The target, bacterial small ribosomal subunit protein bS20: MAAEAPKKKKLIKGRHASAIKRAKQAEVRSIRNRHVMSTMRNAVKSVRNAIGSKDKAAAQKALKQAVPVIDKTVSKGVIPKVRASRMVSRLTVAVASL

The starting binder, a nanobody numbered sequentially along its chain: QVQLVESGGGLVQAGGSLRLSCAASGRSSSFFSMGWFRQAPGKEREIVGAIDLFFDDTYYADSVRGRVTISRDYAQNTVYLQMNSLKPEDTAVYYCAATNTPFGGFPKDESDYSYWGQGTQVTVSS

Here is the predicted structure of the unmutated complex.
Amino acid sequence: MAAEAPKKKKLIKGRHASAIKRAKQAEVRSIRNRHVMSTMRNAVKSVRNAIGSKDKAAAQKALKQAVPVIDKTVSKGVIPKVRASRMVSRLTVAVASL
Amino acid sequence: QVQLVESGGGLVQAGGSLRLSCAASGRSSSFFSMGWFRQAPGKEREIVGAIDLFFDDTYYADSVRGRVTISRDYAQNTVYLQMNSLKPEDTAVYYCAATNTPFGGFPKDESDYSYWGQGTQVTVSS
């Protein structure tokens, strides 16, 4: 039987493979988080643009579409709930004032 | 109804640092941006920088770029101006300002701001 001593290759490969998997998963999460943030920023900007145009109906529509996007950003852990609540409050007050 | 109160001003030697604070009270939940302005003796009031309250994006005037940082504590609705490498020409009254009007970019003119603090004196000695 030509069994070599316990091959460090298997143990080393297992540890390297596990580290590579964790690094890949971290990269995937980072890319997803940037996309989620960009989507939220665009939704918020749409509400702000409608407010700037003084078009209450458009602002109300944009806000209705933006709130679920902001809430999803919280659910994905990209921003804290307190920050999201303040964003929604700022937009809601501004739309109501039109 | 809305009050902006600056603090942190004072006397500092050239090369030193100061951090100014602006606390907003009342119905400040509708603010879109906050800014820092300054007025030196005999000069017009000029922008120092501004911060977007949704995304914390910042703008800085060229005269202070690289020497100041605007940050905030979103939980306490407080905005800070960190000033480093202070020079005698930075001597001025510093004002905090806010606007509830959306802009495509940063509001850079004092006429873009509707709410103002009373100011805090910063004096930089040689």

The site is a helical surface where target Val44, Met87 and Leu91 offer nonpolar contacts among Arg41, Arg48, Arg83 and Arg90. The nanobody meets it mainly through CDR1 (the loop spanning positions 27–33) and CDR2 (52–57), with CDR3 contributing Pro102. Every structure and binding outcome described here is computed, not measured. Each variant is built on and compared with the reference, the best design up to that point.

The first variant is Ser28Thr/Phe54His/Phe106Met/Asp109Arg. Ser28 makes a backbone hydrogen bond to target Arg90, Phe54 lies against target Val44, Arg48, Met87, Arg90 and Leu91, and the two CDR3 residues make no steady contact. With these substitutions included, the binder is predicted to outbind the start, and it becomes the reference. Thr28 keeps the backbone bond, His54 retains most of the packing while hydrogen-bonding to target Arg48, and binder Asp56 gains a salt bridge to target Arg83. A polar ring plausibly suits this partly charged patch, although no substitution is isolated.

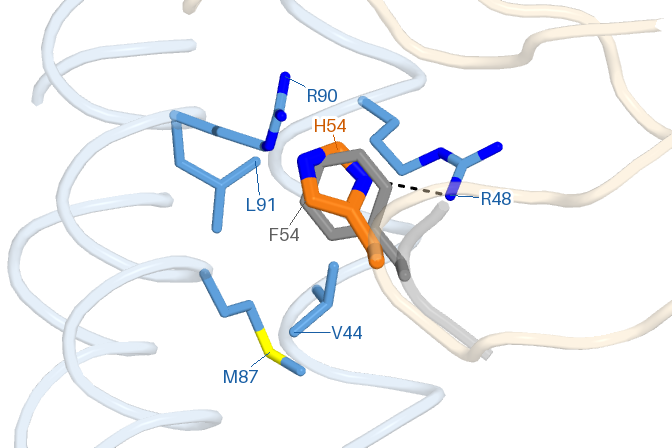
Phe54His beside target Val44, Arg48, Met87, Arg90 and Leu91, with the old side chain gray, the new one orange and target residues blue. Only one of the repeated predictions is pictured each time, with dashes for its possible hydrogen bonds; only those that persist from model to model count as bonds in the text.

In Thr28Ser/Ser29Gly/Phe55Ala, the two CDR1 residues being replaced make backbone bonds to target Arg90, and Phe55 rests on target Arg41, Val44 and Lys45. Predicted affinity turns out much lower. No reliable binding mode emerges, perhaps because a methyl group cannot cover the surface that the ring did.

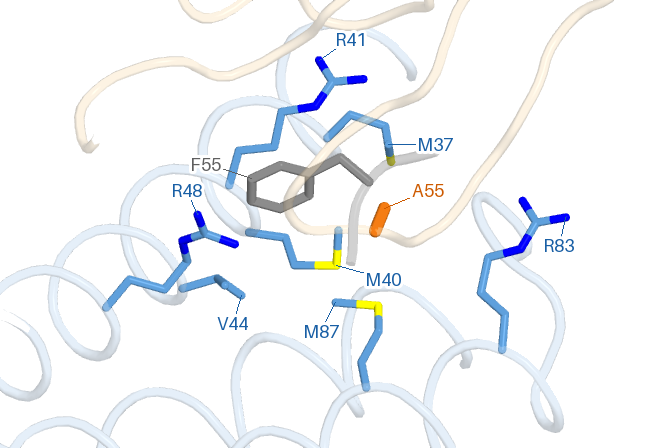
Phe55Ala near target Met40, Arg41, Val44 and Met87.

Ser29Thr/Phe31Val/Asp52Asn/Phe55Tyr alters two residues whose backbones bond to target Arg90, the Asp52 salt bridge to target Arg48, and the same ring. Following these changes, the binder is expected to bind far less tightly, and its placement is uncertain. The substitutions look conservative, but the lost charge or the added hydroxyl could be costly.

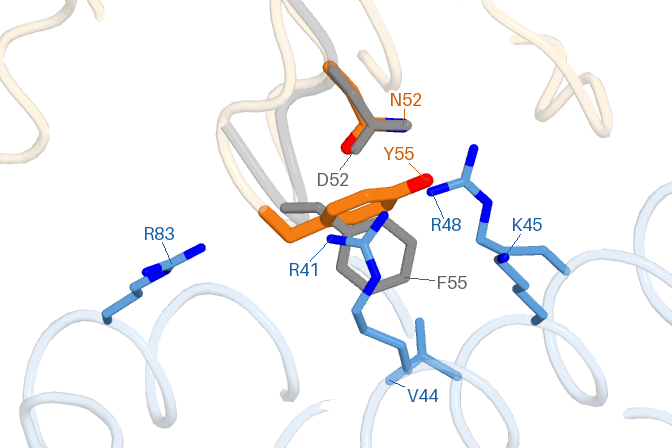
Phe55Tyr/Asp52Asn laid onto the reference pose, near target Arg41, Val44 and Arg48.

Phe31Leu/Ser33Ala/Gly104Asn replaces one residue with a backbone bond to target Arg90 and two without steady contacts. As long as the set is included, the binder should outbind the reference in the model, and all three are carried forward. Leu31 keeps the bond, and the other two stay clear of the target. Binder Phe55 now reaches target Met40 and Met87, and Pro102 meets target Asn49, while several contacts with Arg90 fade. The gain may come indirectly from how the loops settle.

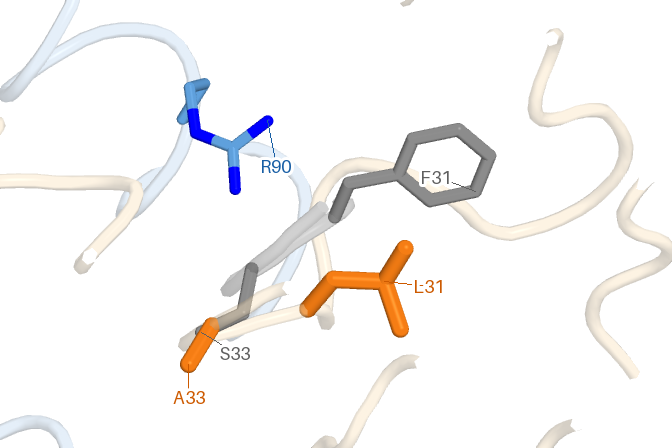
Phe31Leu/Ser33Ala with target Arg90.

Thr28Asp/Ser30Ala/Leu53Tyr changes residues that only graze the target, Thr28 and Leu53 at Arg90 and Ser30 at Ala94. Computed affinity is essentially unchanged, and the reference stands. Asp28 makes a backbone bond to target Arg90, Tyr53 leans on that arginine, and Ala30 meets target Ala94. Binder Phe55 loses target Met87, which may offset these additions.

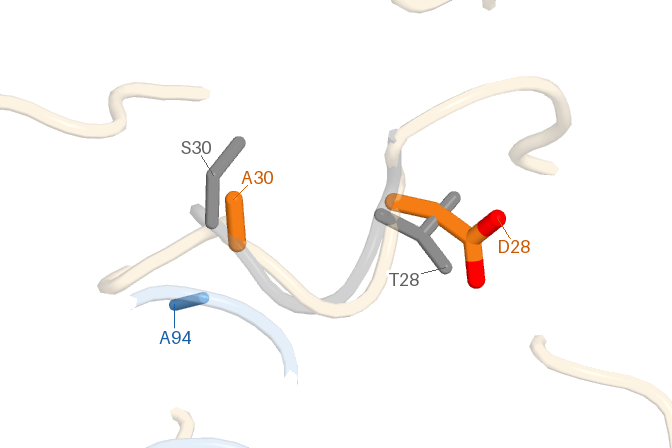
Thr28Asp/Ser30Ala with target Ala94.

Ser29Ile/Phe32His/Phe55Ile acts on three packing residues: Ser29 against target Arg90 and Val93, Phe32 against target Arg48 and Ile51, and Phe55 across target Met40, Arg41, Val44, Arg48 and Met87. This binder is predicted to hold the target far less tightly and finds no dependable orientation. Isoleucine may be too bulky at 29 and a poor stand-in for a flat ring at 55.

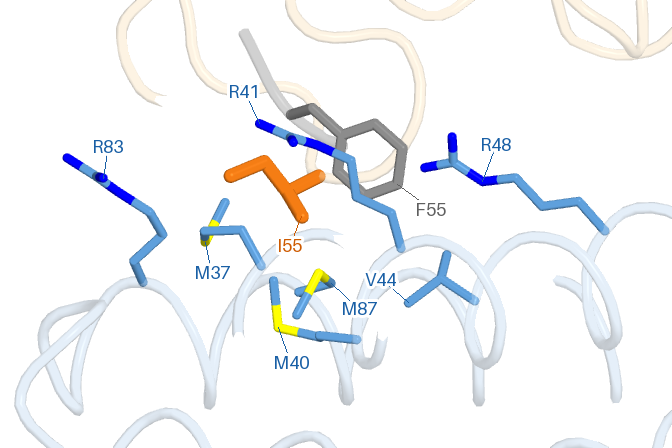
Phe55Ile near target Met40, Arg41, Val44 and Met87.

Arg27Ser/Thr28Ile/Ser29Trp/Asp52Phe replaces Arg27, which bonds to the backbone of target Ser97, two neighbors beside target Arg90, and the acidic partner of target Arg48. With this set, the binder is expected to underperform the reference badly. The model cannot place it with confidence; crowding at 29 and the missing salt bridge are both plausible causes.

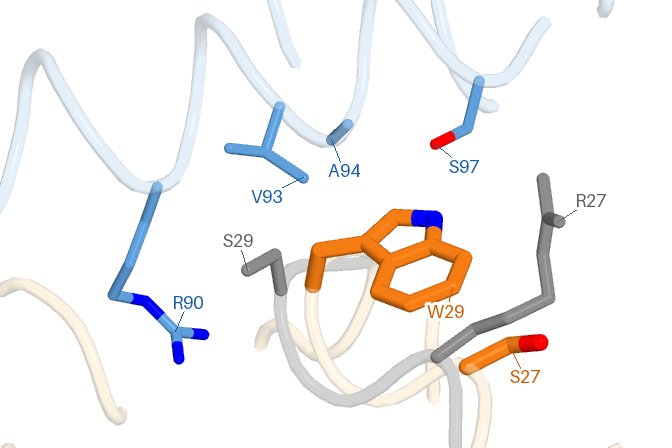
Ser29Trp/Arg27Ser laid onto the reference pose, near target Arg90, Val93, Ala94 and Ser97.

Leu31Phe/Phe55Ser/Asp57Leu involves the Leu31 backbone bond to target Arg90, the broad Phe55 contact and the Asp57 salt bridge to target Arg41. Modelled affinity turns out much lower. The binder shifts: Phe31 has no steady contact, Ser55 touches only target Met87, and Leu57 lies against target Arg83. A new salt bridge from binder Asp56 to target Arg90 apparently cannot make up the losses.

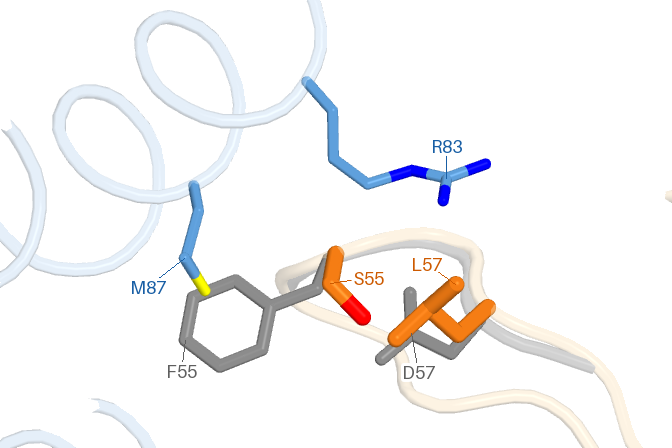
Phe55Ser/Asp57Leu near target Arg83 and Met87, with the old binder laid onto the new pose.

Ser29Phe/Phe32Tyr/Phe55Gly revisits the residues lying against target Val93, Ile51 and Val44, respectively. Following these substitutions, predicted binding is far weaker, with no well-defined complex. Glycine would leave the nonpolar patch uncovered, though either CDR1 change could contribute.

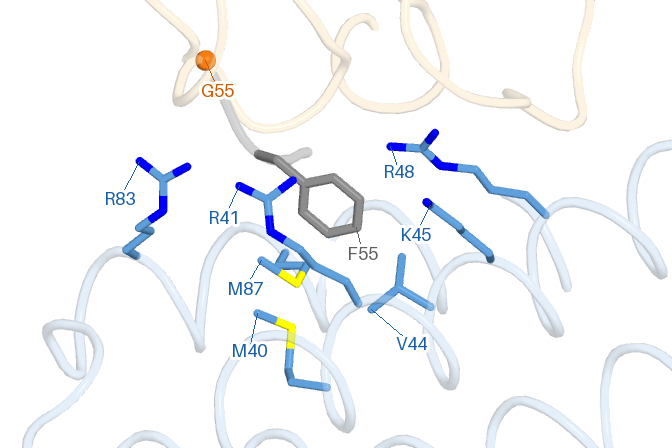
Phe55Gly laid onto the reference pose, near target Met40, Arg41, Val44 and Met87.

Arg27Ile/His54Gln/Phe55Trp changes the partner of target Ser97 and both CDR2 rings, which flank target Val44 and Arg48. A binder carrying it is predicted to fall far short of the reference, and its position is unresolved. Tryptophan's extra surface does not rescue the set, suggesting that shape may matter as much as hydrophobicity.

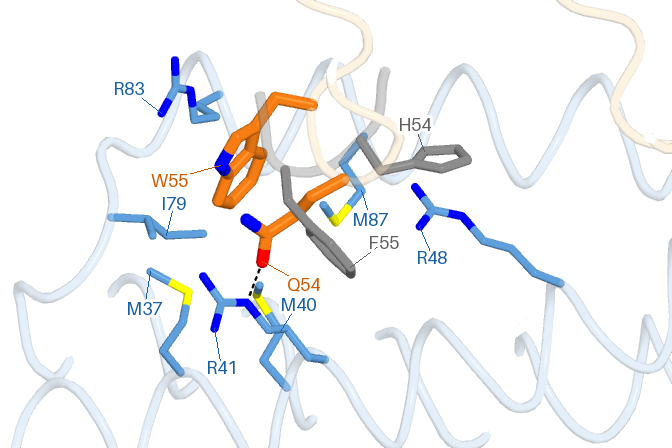
Phe55Trp/His54Gln near target Met40, Arg41, Arg48 and Met87.

Ser29Leu/Phe32Trp/His54Gly/Asp56Pro affects the CDR1 contacts with target Val93 and Ile51, the His54 hydrogen bond to target Arg48, and the Asp56 salt bridge to target Arg83. Computed affinity drops steeply, and no trustworthy arrangement appears. Adding bulk to CDR1 while removing two CDR2 contacts probably spoils the fit.

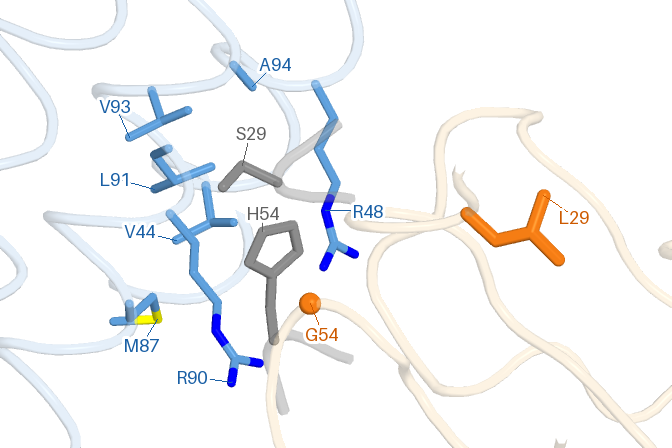
His54Gly/Ser29Leu near target Val44, Arg48, Leu91 and Val93.

In Ser29Lys/Leu31Tyr/Asp57His, the outgoing Ser29 and Leu31 engage target Arg90, and Asp57 pairs with target Arg41. This binder is expected to bind much less tightly. Lys29 touches target Val93 but not Arg90, Tyr31 makes no steady contact, and His57 offers target Arg41 only a hydrogen bond. Adding a positive charge and removing a negative one near arginines is a likely penalty.

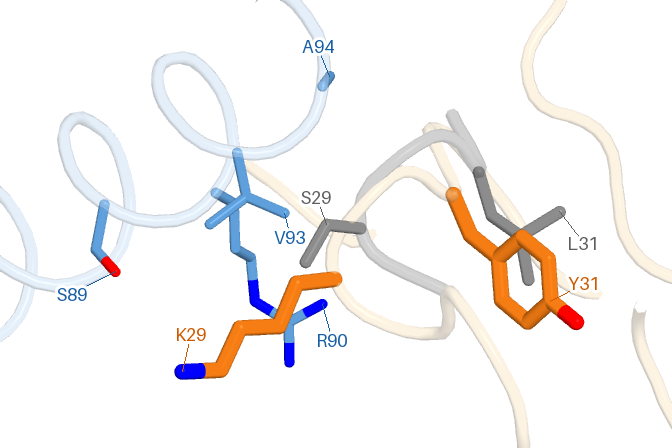
Ser29Lys/Leu31Tyr near target Ser89, Arg90, Val93 and Ala94.

Phe32Tyr/His54Phe/Thr101Asn exchanges two rings that contact target Arg48, along with a CDR3 residue that has no steady partner. With these included, the binder is predicted to trail the reference widely. Tyr32 merely brushes the target and loses Ile51, while Phe54 covers the nonpolar patch but loses the bond to Arg48. Both changes loosen the hold on target Arg48, which may explain the result.

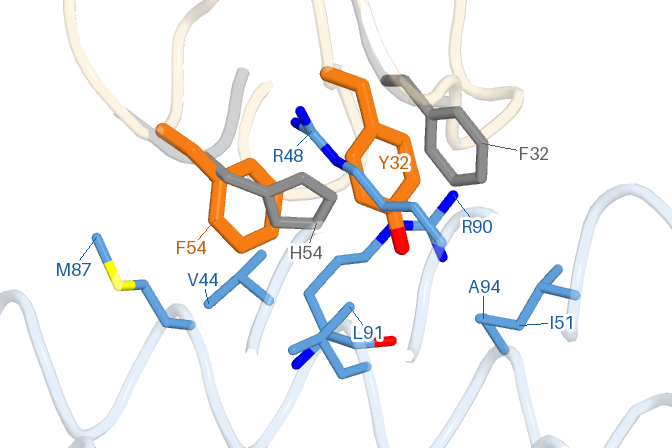
His54Phe/Phe32Tyr near target Val44, Arg48, Ile51, Met87 and Leu91.

Thr101Arg/Gly105Arg/Glu110Pro changes three CDR3 residues without steady target contacts. Predicted affinity turns out higher, and this variant becomes the reference. The new residues also stay clear of the target, so contacts do not explain the gain. An effect on loop conformation is possible.

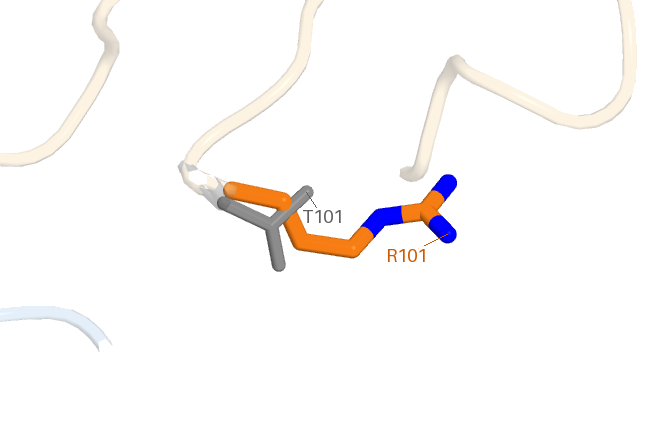
Thr101Arg, with no target residue close enough to be drawn.

Ser29Gly/Leu53Phe/Phe55Leu replaces two residues that engage target Arg90 and the ring over target Met40, Arg41, Val44 and Met87. Following these substitutions, modelled binding is far weaker. Leu55 keeps most of the ring's partners but not Met40, and Gly29 and Phe53 only skim the surface. The binder shifts, and its Thr28 and Leu31 lose their backbone bonds to target Arg90, a likely cost.

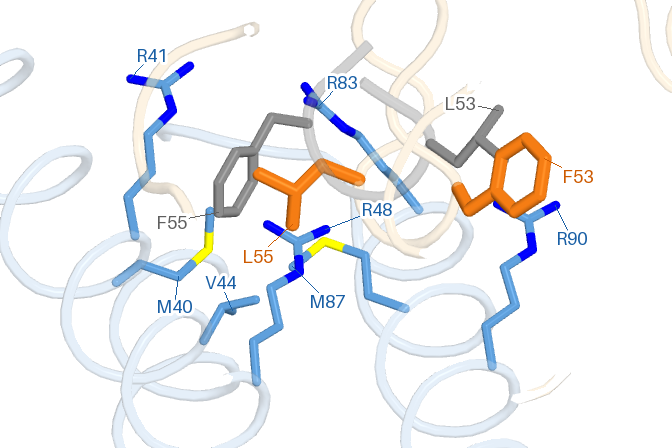
Phe55Leu/Leu53Phe near target Met40, Val44, Met87 and Arg90.

Arg27Thr/Phe32Trp/Pro102Thr alters the hydrogen bond to target Ser97 and two residues beside target Arg48, of which Pro102 also touches target Asn49 and Gly52. With this set, the binder is expected to lag far behind the reference, and it docks without confidence. A larger ring and a less rigid CDR3 might both disturb the fit around that arginine.

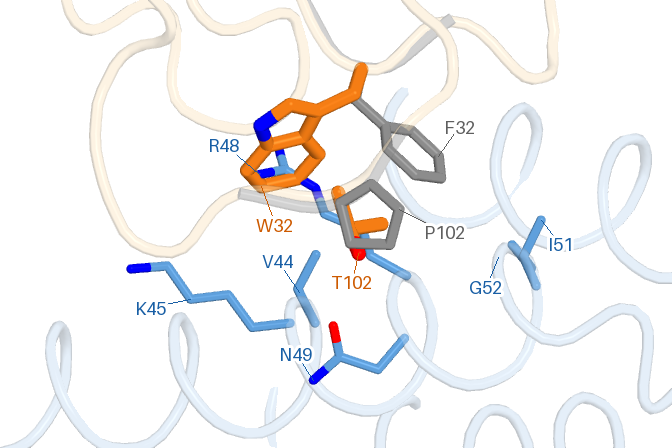
Pro102Thr/Phe32Trp laid onto the reference pose, near target Arg48, Asn49, Ile51 and Gly52.

Ser29Gly/Phe32Tyr/Asp52His/Phe55Gln changes the contacts with target Val93, Ile51, Arg48 and Val44, respectively. Computed affinity turns out much lower, with no settled binding mode. Losing a salt bridge while putting an amide on nonpolar surface is a plausible reason.

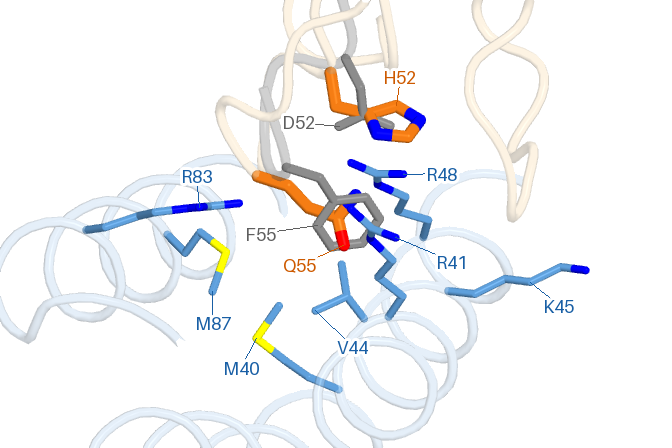
Phe55Gln/Asp52His near target Arg41, Val44, Arg48 and Met87.

Arg27Tyr/Phe32Glu/Phe55Asp/Asp56Trp replaces the partner of target Ser97, the rings on target Ile51 and Val44, and an aspartate that now just grazes target Arg83. This binder is predicted to bind far less tightly and cannot be positioned reliably. Acids might seem suited to a basic target, but here they would probably face nonpolar surface.

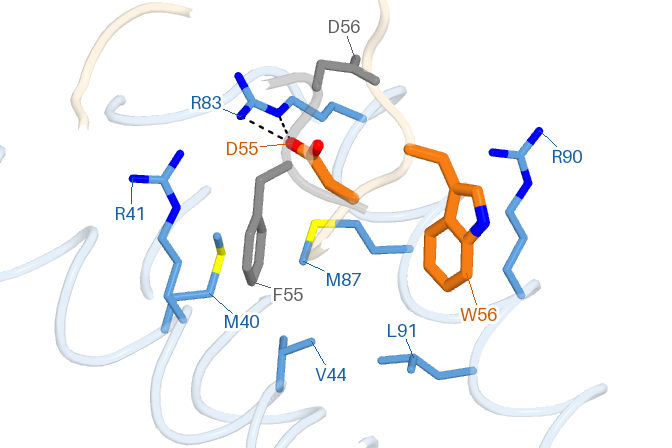
Phe55Asp/Asp56Trp near target Arg41, Val44, Arg83 and Met87.

The best design overall combines Ser28Thr/Phe54His/Phe106Met/Asp109Arg, Phe31Leu/Ser33Ala/Gly104Asn and Thr101Arg/Gly105Arg/Glu110Pro. It is predicted to bind far better than the start, through a confidently modelled interface.

Its sequence: QVQLVESGGGLVQAGGSLRLSCAASGRTSSLFAMGWFRQAPGKEREIVGAIDLHFDDTYYADSVRGRVTISRDYAQNTVYLQMNSLKPEDTAVYYCAATNRPFNRMPKRPSDYSYWGQGTQVTVSS

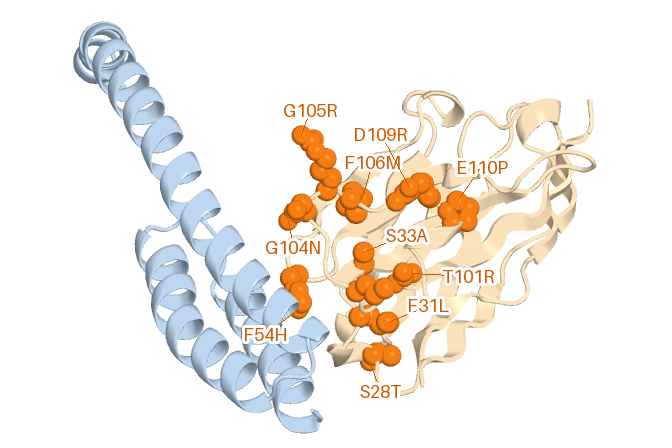
The final complex, with the target pale blue, the binder pale orange and side chains that differ from the start as orange spheres.

The predictions favor rings on the target's nonpolar patches and polar partners for its arginines, although no substitution is tested alone. Binder Phe55 covers target Met40, Val44 and Met87, and Phe32 covers target Arg48 and Ile51. Every variant replacing either fares much worse, even with another aromatic. His54 combines nonpolar packing with hydrogen bonds to target Arg48 and Arg90, while Asp52 and Asp57 supply salt bridges to target Arg48 and Arg41.

Along the edge, the models favor a small serine at 29 against target Val93, leucine at 31 with its backbone bonded to target Arg90, Arg27 reaching target Ser97, and Pro102 beside target Arg48. Binder positions 28, 30 and 53 tolerate some change, and CDR3 residues away from the target offer room for improvement, even with positive side chains. The predictions argue against enlarging or deleting the side chain at 29, neutralizing the two bridging aspartates, or trading the contact phenylalanines for smaller, larger or charged residues.